Q: The target is a Kingella TonB-dependent receptor domain-containing protein: MWLPEKHGLFGRLPDWFGSRLNAAASLFQTRKSKLPVKAGQHASGKEYYRAADHARTNGWELSLNGRINERRLLNASYTRAKTKDSDGKQLAVYYPEHLVKFFTSYDINDRLTVGGNLNWQSFITDDRPEVTEPAARAALAQRAYATVDLMASYQIGKNLRLRLNADNIFNKKYKTMPDIHVYGTPRSFTASVRYTF

The starting minibinder is: MILAFMLGGIPIVIAFPENGLGIMLKWRDKDEDEDEEEFRRRRIREMLQMMESMQRNPEFFDRDFDEDFEDFFRRNF

Folding the sequences together gives this model.
Amino acid sequence: MWLPEKHGLFGRLPDWFGSRLNAAASLFQTRKSKLPVKAGQHASGKEYYRAADHARTNGWELSLNGRINERRLLNASYTRAKTKDSDGKQLAVYYPEHLVKFFTSYDINDRLTVGGNLNWQSFITDDRPEVTEPAARAALAQRAYATVDLMASYQIGKNLRLRLNADNIFNKKYKTMPDIHVYGTPRSFTASVRYTF
Amino acid sequence: MILAFMLGGIPIVIAFPENGLGIMLKWRDKDEDEDEEEFRRRRIREMLQMMESMQRNPEFFDRDFDEDFEDFFRRNF
Repeated sequence: MWLPEKHGLFGRLPDWFGSRLNAAASLFQTRKSKLPVKAGQHASGKEYYRAADHARTNGWELSLNGRINERRLLNASYTRAKTKDSDGKQLAVYYPEHLVKFFTSYDINDRLTVGGNLNWQSFITDDRPEVTEPAARAALAQRAYATVDLMASYQIGKNLRLRLNADNIFNKKYKTMPDIHVYGTPRSFTASVRYTF
Repeated sequence: MILAFMLGGIPIVIAFPENGLGIMLKWRDKDEDEDEEEFRRRRIREMLQMMESMQRNPEFFDRDFDEDFEDFFRRNF
């Protein structure tokens, strides 16, 4: 279990394209800690435990958000992060070192908008130094992967909007916590309707 | 007011904002690795996420890709 503690600073860069497109940069640090760890044994043989800082993540993010023209929306970000244990050793298991997110949409006409979303992240693994056999190390890891989402929105008159989303359209199977084999969500489809009166 | 229920294993959420009505459903296949109980639990969790999404975004279309510091940590930590 992770007990995150967050510290951050946000900066904003000047608007471009007539205040339609904004860029931002930020620095951050988080701490995942306070997990019970075995600290020793009493003379009776009973174990005792203490909370400890387990990992610390530092990094930065660059983002670009807004419209290129009247029809094209863009959101993009890149996050660079490094995670270290309490001894200062670099860990990959808690956060990927590189994250890319990219979204764009296009207004085909006044009623129909389509869009796509790309998520990419780098390799993550568990820090198990006792496991040295290469196939076993690979089983504790998740290689870099990408997922793609698609969406469409259709406006019927002034009162009715339809939306379709397809997430993870290539049905990529990926681990979010490789050491305990927790997997991300498979391909899914969402449909929604909004009526305004 | 928000209503949520399962129909044939598909979560459906209905929202009644001040000036309208919204309906959302979400479908996915069961993973090879999921047993029936795990699939059911994950579908319920998905239904709760749909309810939260409808409360947060009344237009049901806008994806919030403005990543501020807190959104980054919710997704990655």

A: All structures and binding outcomes here are computed predictions, not assay measurements.

Q: What does R42K+F61V do to the binder?

A: Predicted affinity holds about level, so the starting design remains the baseline. Position 42, in helix 1, has no lasting target contact with either side chain. In a loop, V61 rests against target R161 and R194, whereas F61 only grazes the surface.

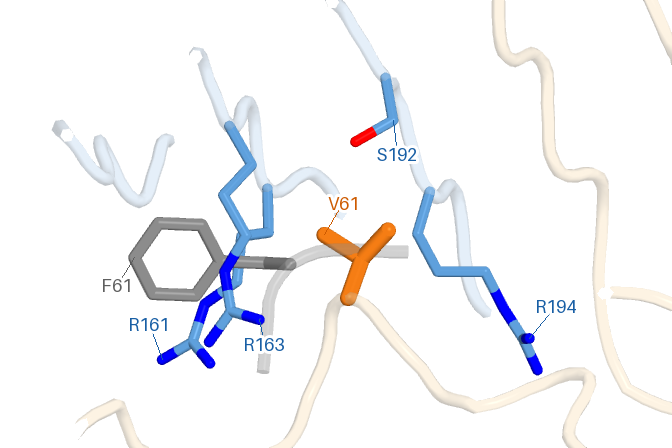
F61V near target R161 and R194, with the old side chain gray, the new orange and target residues blue. In every panel, a dashed line is a polar contact in that particular model; the text follows the consensus of the predictions, so the two can differ.

Q: And M24V+W27Y+R28Q?

A: Predicted affinity rises, and this mutant becomes the baseline. All three substitutions lie in strand 3, which pairs with a target strand. Y27 keeps the backbone hydrogen bond to target F189. V24 and Q28 retain target S192 and S188 but release T190 and P186, the latter now meeting binder R42. These contacts don't clearly explain the gain.

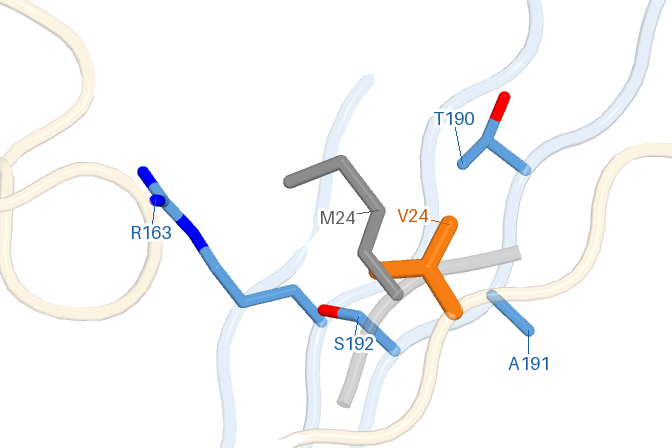
M24V beside target T190 and S192.

Q: How does G20I+K26I+F69Y fare?

A: The calculation disfavors it. In strand 3, I20 gains packing against target R194, while position 26 stays peripheral. In helix 2, Y69 keeps target F103 and N117 and adds M151, but loses N75, K101 and F102. Its hydroxyl may fit this patch poorly, though its effect isn't isolated.

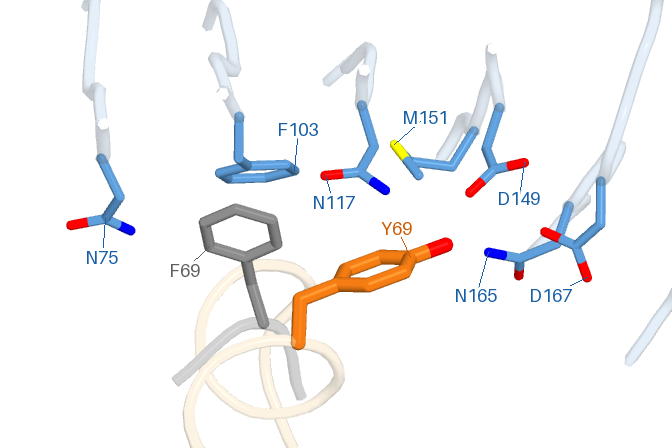
F69Y among target N75, F103, N117 and M151.

Q: What about P17E+D29T?

A: Predicted affinity barely moves, and the baseline stays. One loop gains a salt bridge, from E17 to target R194. Another loses its bridge to target R187, although T29 preserves the backbone pairing. The effects may offset each other.

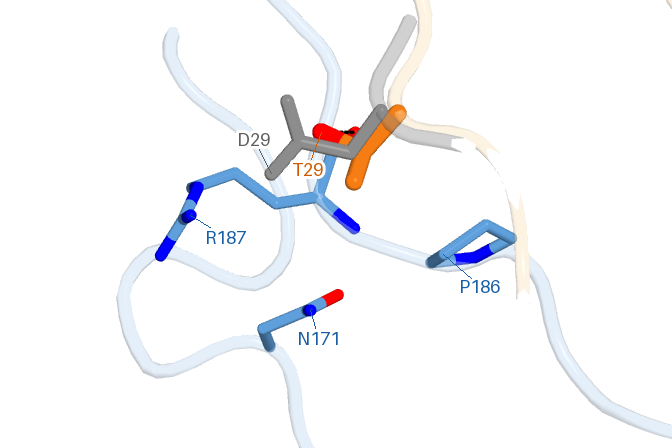
D29T beside target R187.

Q: And G22W+D66M?

A: The calculation is indifferent, so neither is kept. In strand 3, W22 lies against target R194, which glycine hardly reaches. In helix 2, position 66 trades target L73 for N75. Meanwhile, binder P17 and F61 lose their packing against target R194.

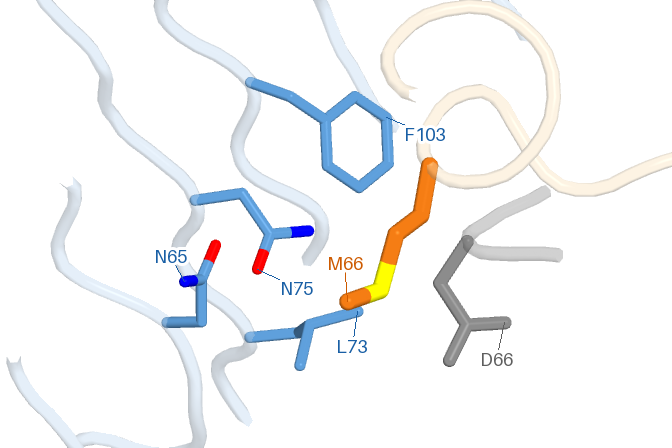
D66M near target L73 and N75.

Q: What happens with D29G+F61E?

A: Predicted affinity falls. G29 loses both the backbone bond and the salt bridge to target R187, E61 gives up the ring's contacts with target S192 and R194, and the binder shifts. Glycine's flexibility may loosen the loop following strand 3.

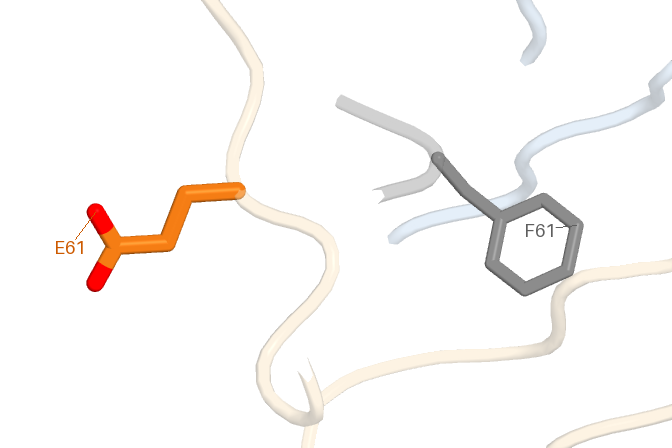
F61E, with the old binder overlaid on the new pose and no target residue near enough to draw.

Q: And F61Y+F65I?

A: Modelled stability is much the same, leaving the baseline in place. Y61 only skims the target. In helix 2, I65 keeps target F103 but loses M151, A152, S153 and R163. The contacts don't explain why this costs so little.

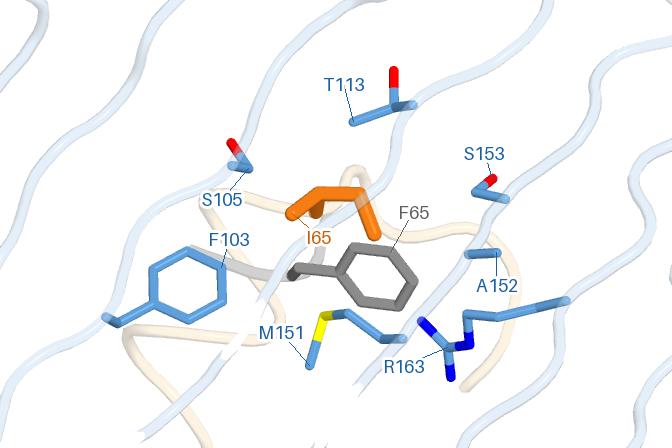
F65I near target F103, M151 and S153.

Q: What does I23D+D29A do?

A: Predicted affinity falls steeply. No reliable bound arrangement emerges, so the new contacts are unknown. In the baseline, I23 and D29 pair with the backbones of target V193 and R187. Aspartate is a poor strand former and alanine cannot make a salt bridge, so either substitution could contribute.

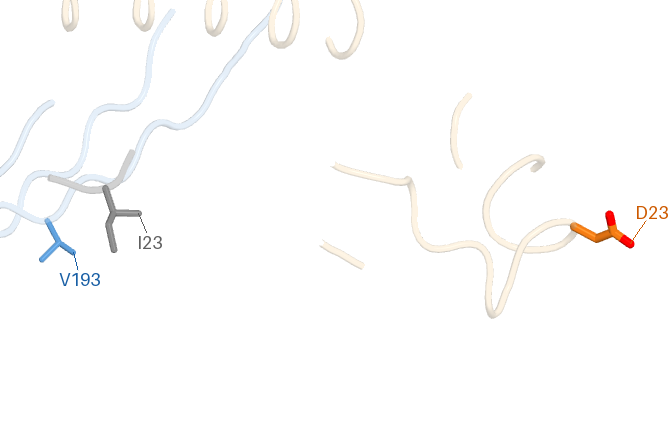
I23D, overlaid on the earlier pose, beside target V193.

Q: How about L25T+D31Q+D64N?

A: It comes out roughly neutral in the calculation and isn't kept. In strand 3, T25 retains the backbone bond to target A191 without leucine's packing. In the loops, Q31 swaps a salt bridge to target K173 for a hydrogen bond to the target's G184 backbone, and N64 loses a bridge to target R161.

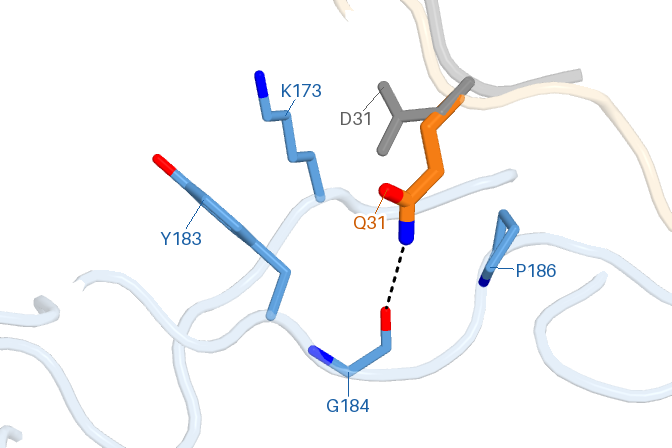
D31Q near target K173, G184 and P186.

Q: And F61M+F72Y+F77E?

A: Predicted affinity is essentially unchanged, as is the baseline. M61 spreads onto target R161, L162 and R163, and the terminal E77 forms a salt bridge with target K6. In helix 2, Y72 exchanges target K101 and N119 for N117. New contacts need not bring a net gain.

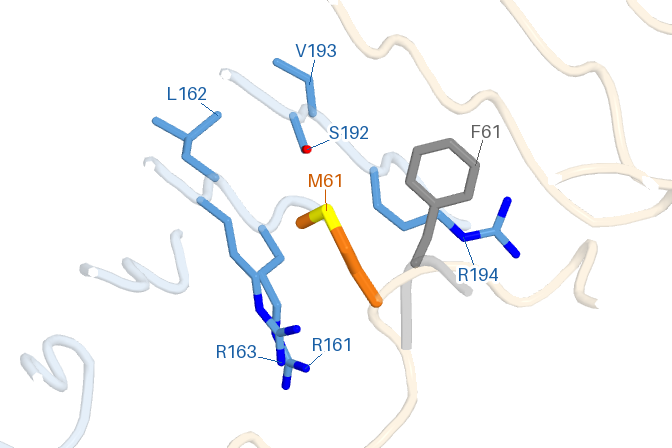
F61M among target R161, R163 and R194.

Q: What about E18L+L25M+D62M?

A: This mutant is predicted to destabilize the complex. Loop position 18 remains marginal, and M25 keeps its backbone bond to target A191 but loses the packing. Loop residue M62 replaces a salt bridge to target R194 with packing and a backbone hydrogen bond. Removing an acid beside the target's arginines may be part of the cost.

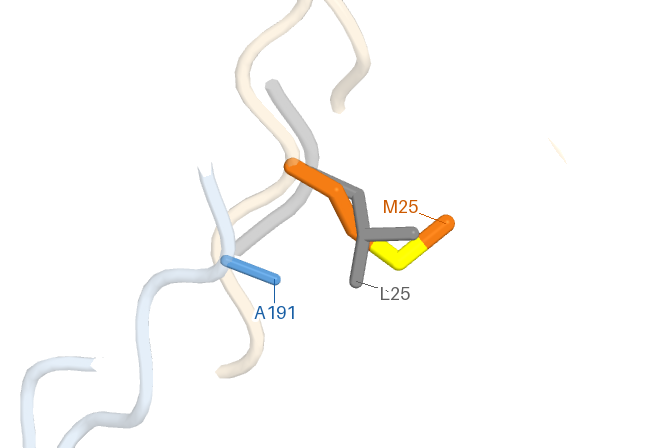
L25M beside target A191.

Q: And P17L+N19D+Y27W?

A: The calculation shows no clear preference, so the baseline stands. L17 contacts target R194 as proline does, and its loop neighbor D19 turns a hydrogen bond to that arginine into a salt bridge. W27 meets target F189 as tyrosine does, suggesting that either ring serves.

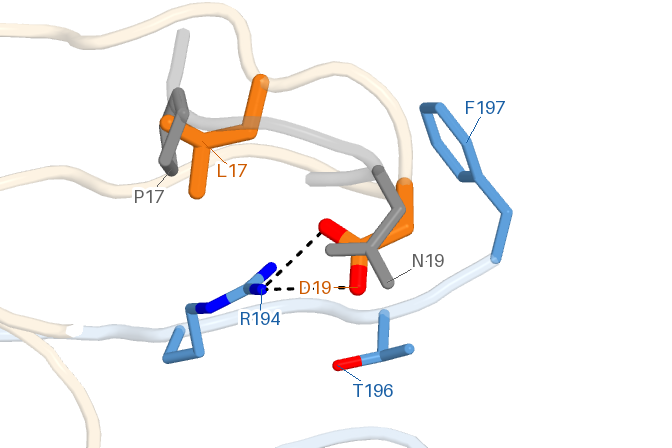
N19D+P17L near target R194 and F197.

Q: How does G22L+D68L fare?

A: It is favored by the calculation and becomes the baseline. L22 adds packing against target R194, while L68 in helix 2 makes no lasting contact. Binder E59 and D62 gain salt bridges to target R194 and R161, respectively. The earlier W22 also reaches that target R194 without a net gain, so filling the space seems insufficient. Leucine's shape or the removal of D68 may matter.

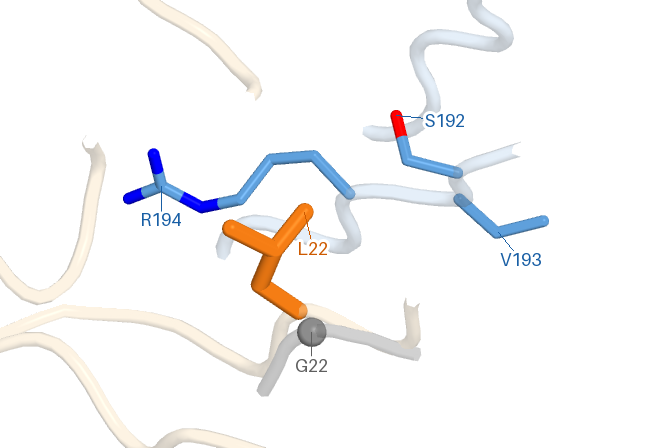
G22L beside target S192, V193 and R194.

Q: What about F72L+N76D?

A: The pair is predicted to stabilize the complex and is carried forward. In the current baseline, neither F72 nor N76 holds a persistent contact. L72 settles against target F103 and N117, with a backbone hydrogen bond to K101, while loop residue D76 just brushes target Y95. The smaller leucine may seat helix 2 better, though the substitutions aren't tested separately.

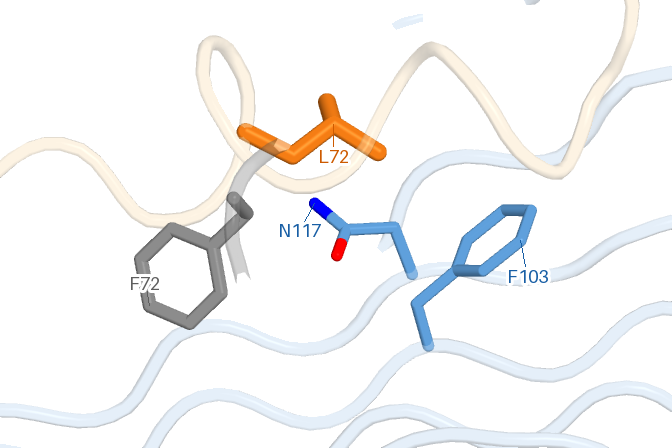
F72L near target F103 and N117.

Q: And L21T+I23H+D29F?

A: Predicted affinity falls. T21 and H23 preserve strand 3's backbone bonds to target Y195 and V193. F29 lies against target R187 and F189 but lacks aspartate's salt bridge and backbone bond. As with D29G, losing that backbone pairing may hurt, since the neutral mutant containing T29 retains it.

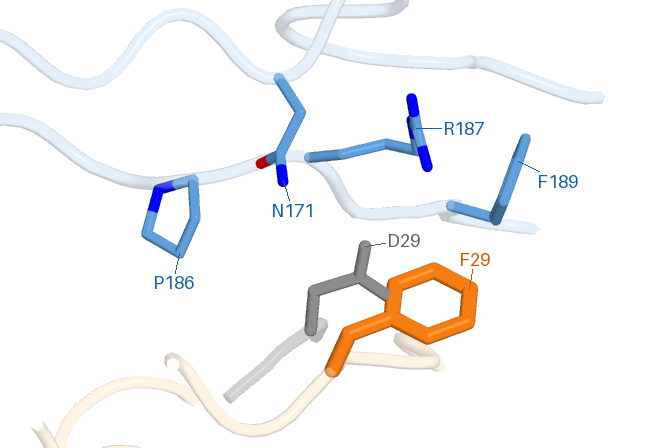
D29F beside target R187 and F189.

Q: What does P11L+P17R+F73A do?

A: The calculation strongly disfavors it. Position 11, in strand 2, stays off the interface. R17 loses proline's packing against target R194, perhaps through charge repulsion. In helix 2, F73 spans target N75 to S77 and K101 to F103, whereas alanine scarcely reaches K101. Losing that ring is a plausible cause, though not an isolated one.

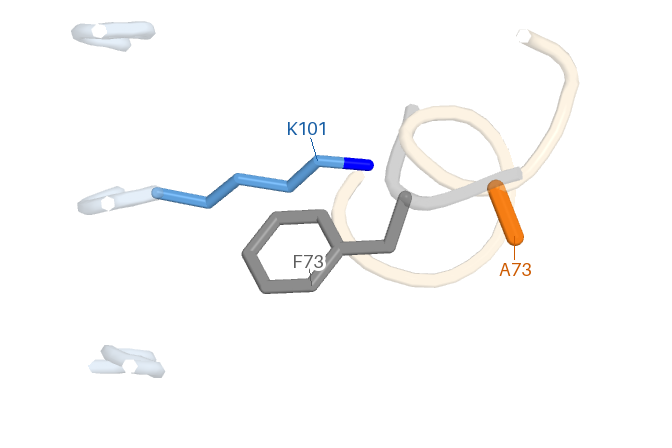
F73A near target K101.

Q: Which design is best overall?

A: The one carrying M24V+W27Y+R28Q, G22L+D68L and F72L+N76D, with predicted affinity far above the start: MILAFMLGGIPIVIAFPENGLLIVLKYQDKDEDEDEEEFRRRRIREMLQMMESMQRNPEFFDRDFDELFEDLFRRDF

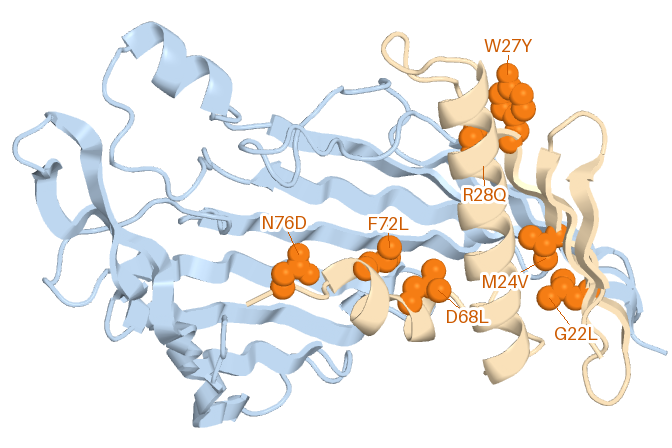
The final complex, with the target pale blue, the binder pale orange and substituted side chains as orange spheres.

Q: What does this target want from a binder?

A: The predictions favor backbone pairing from binder N19, L21, I23, L25, Y27 and D29 along the target stretch from F197 back to R187, with hydrophobic side chains at 21 to 25 and an aromatic at 27. They also favor a nonpolar helix face, with binder F65, L72 and F73 around target F103, and acids at binder 59 and 62 near the target's R161, R163 and R194.

Because the substitutions come in groups, the warnings are inferences: avoid aspartate at binder 23, residues that break the backbone pairing at 29, a positive charge at 17, loss of the acid at 62 and a small side chain at 73.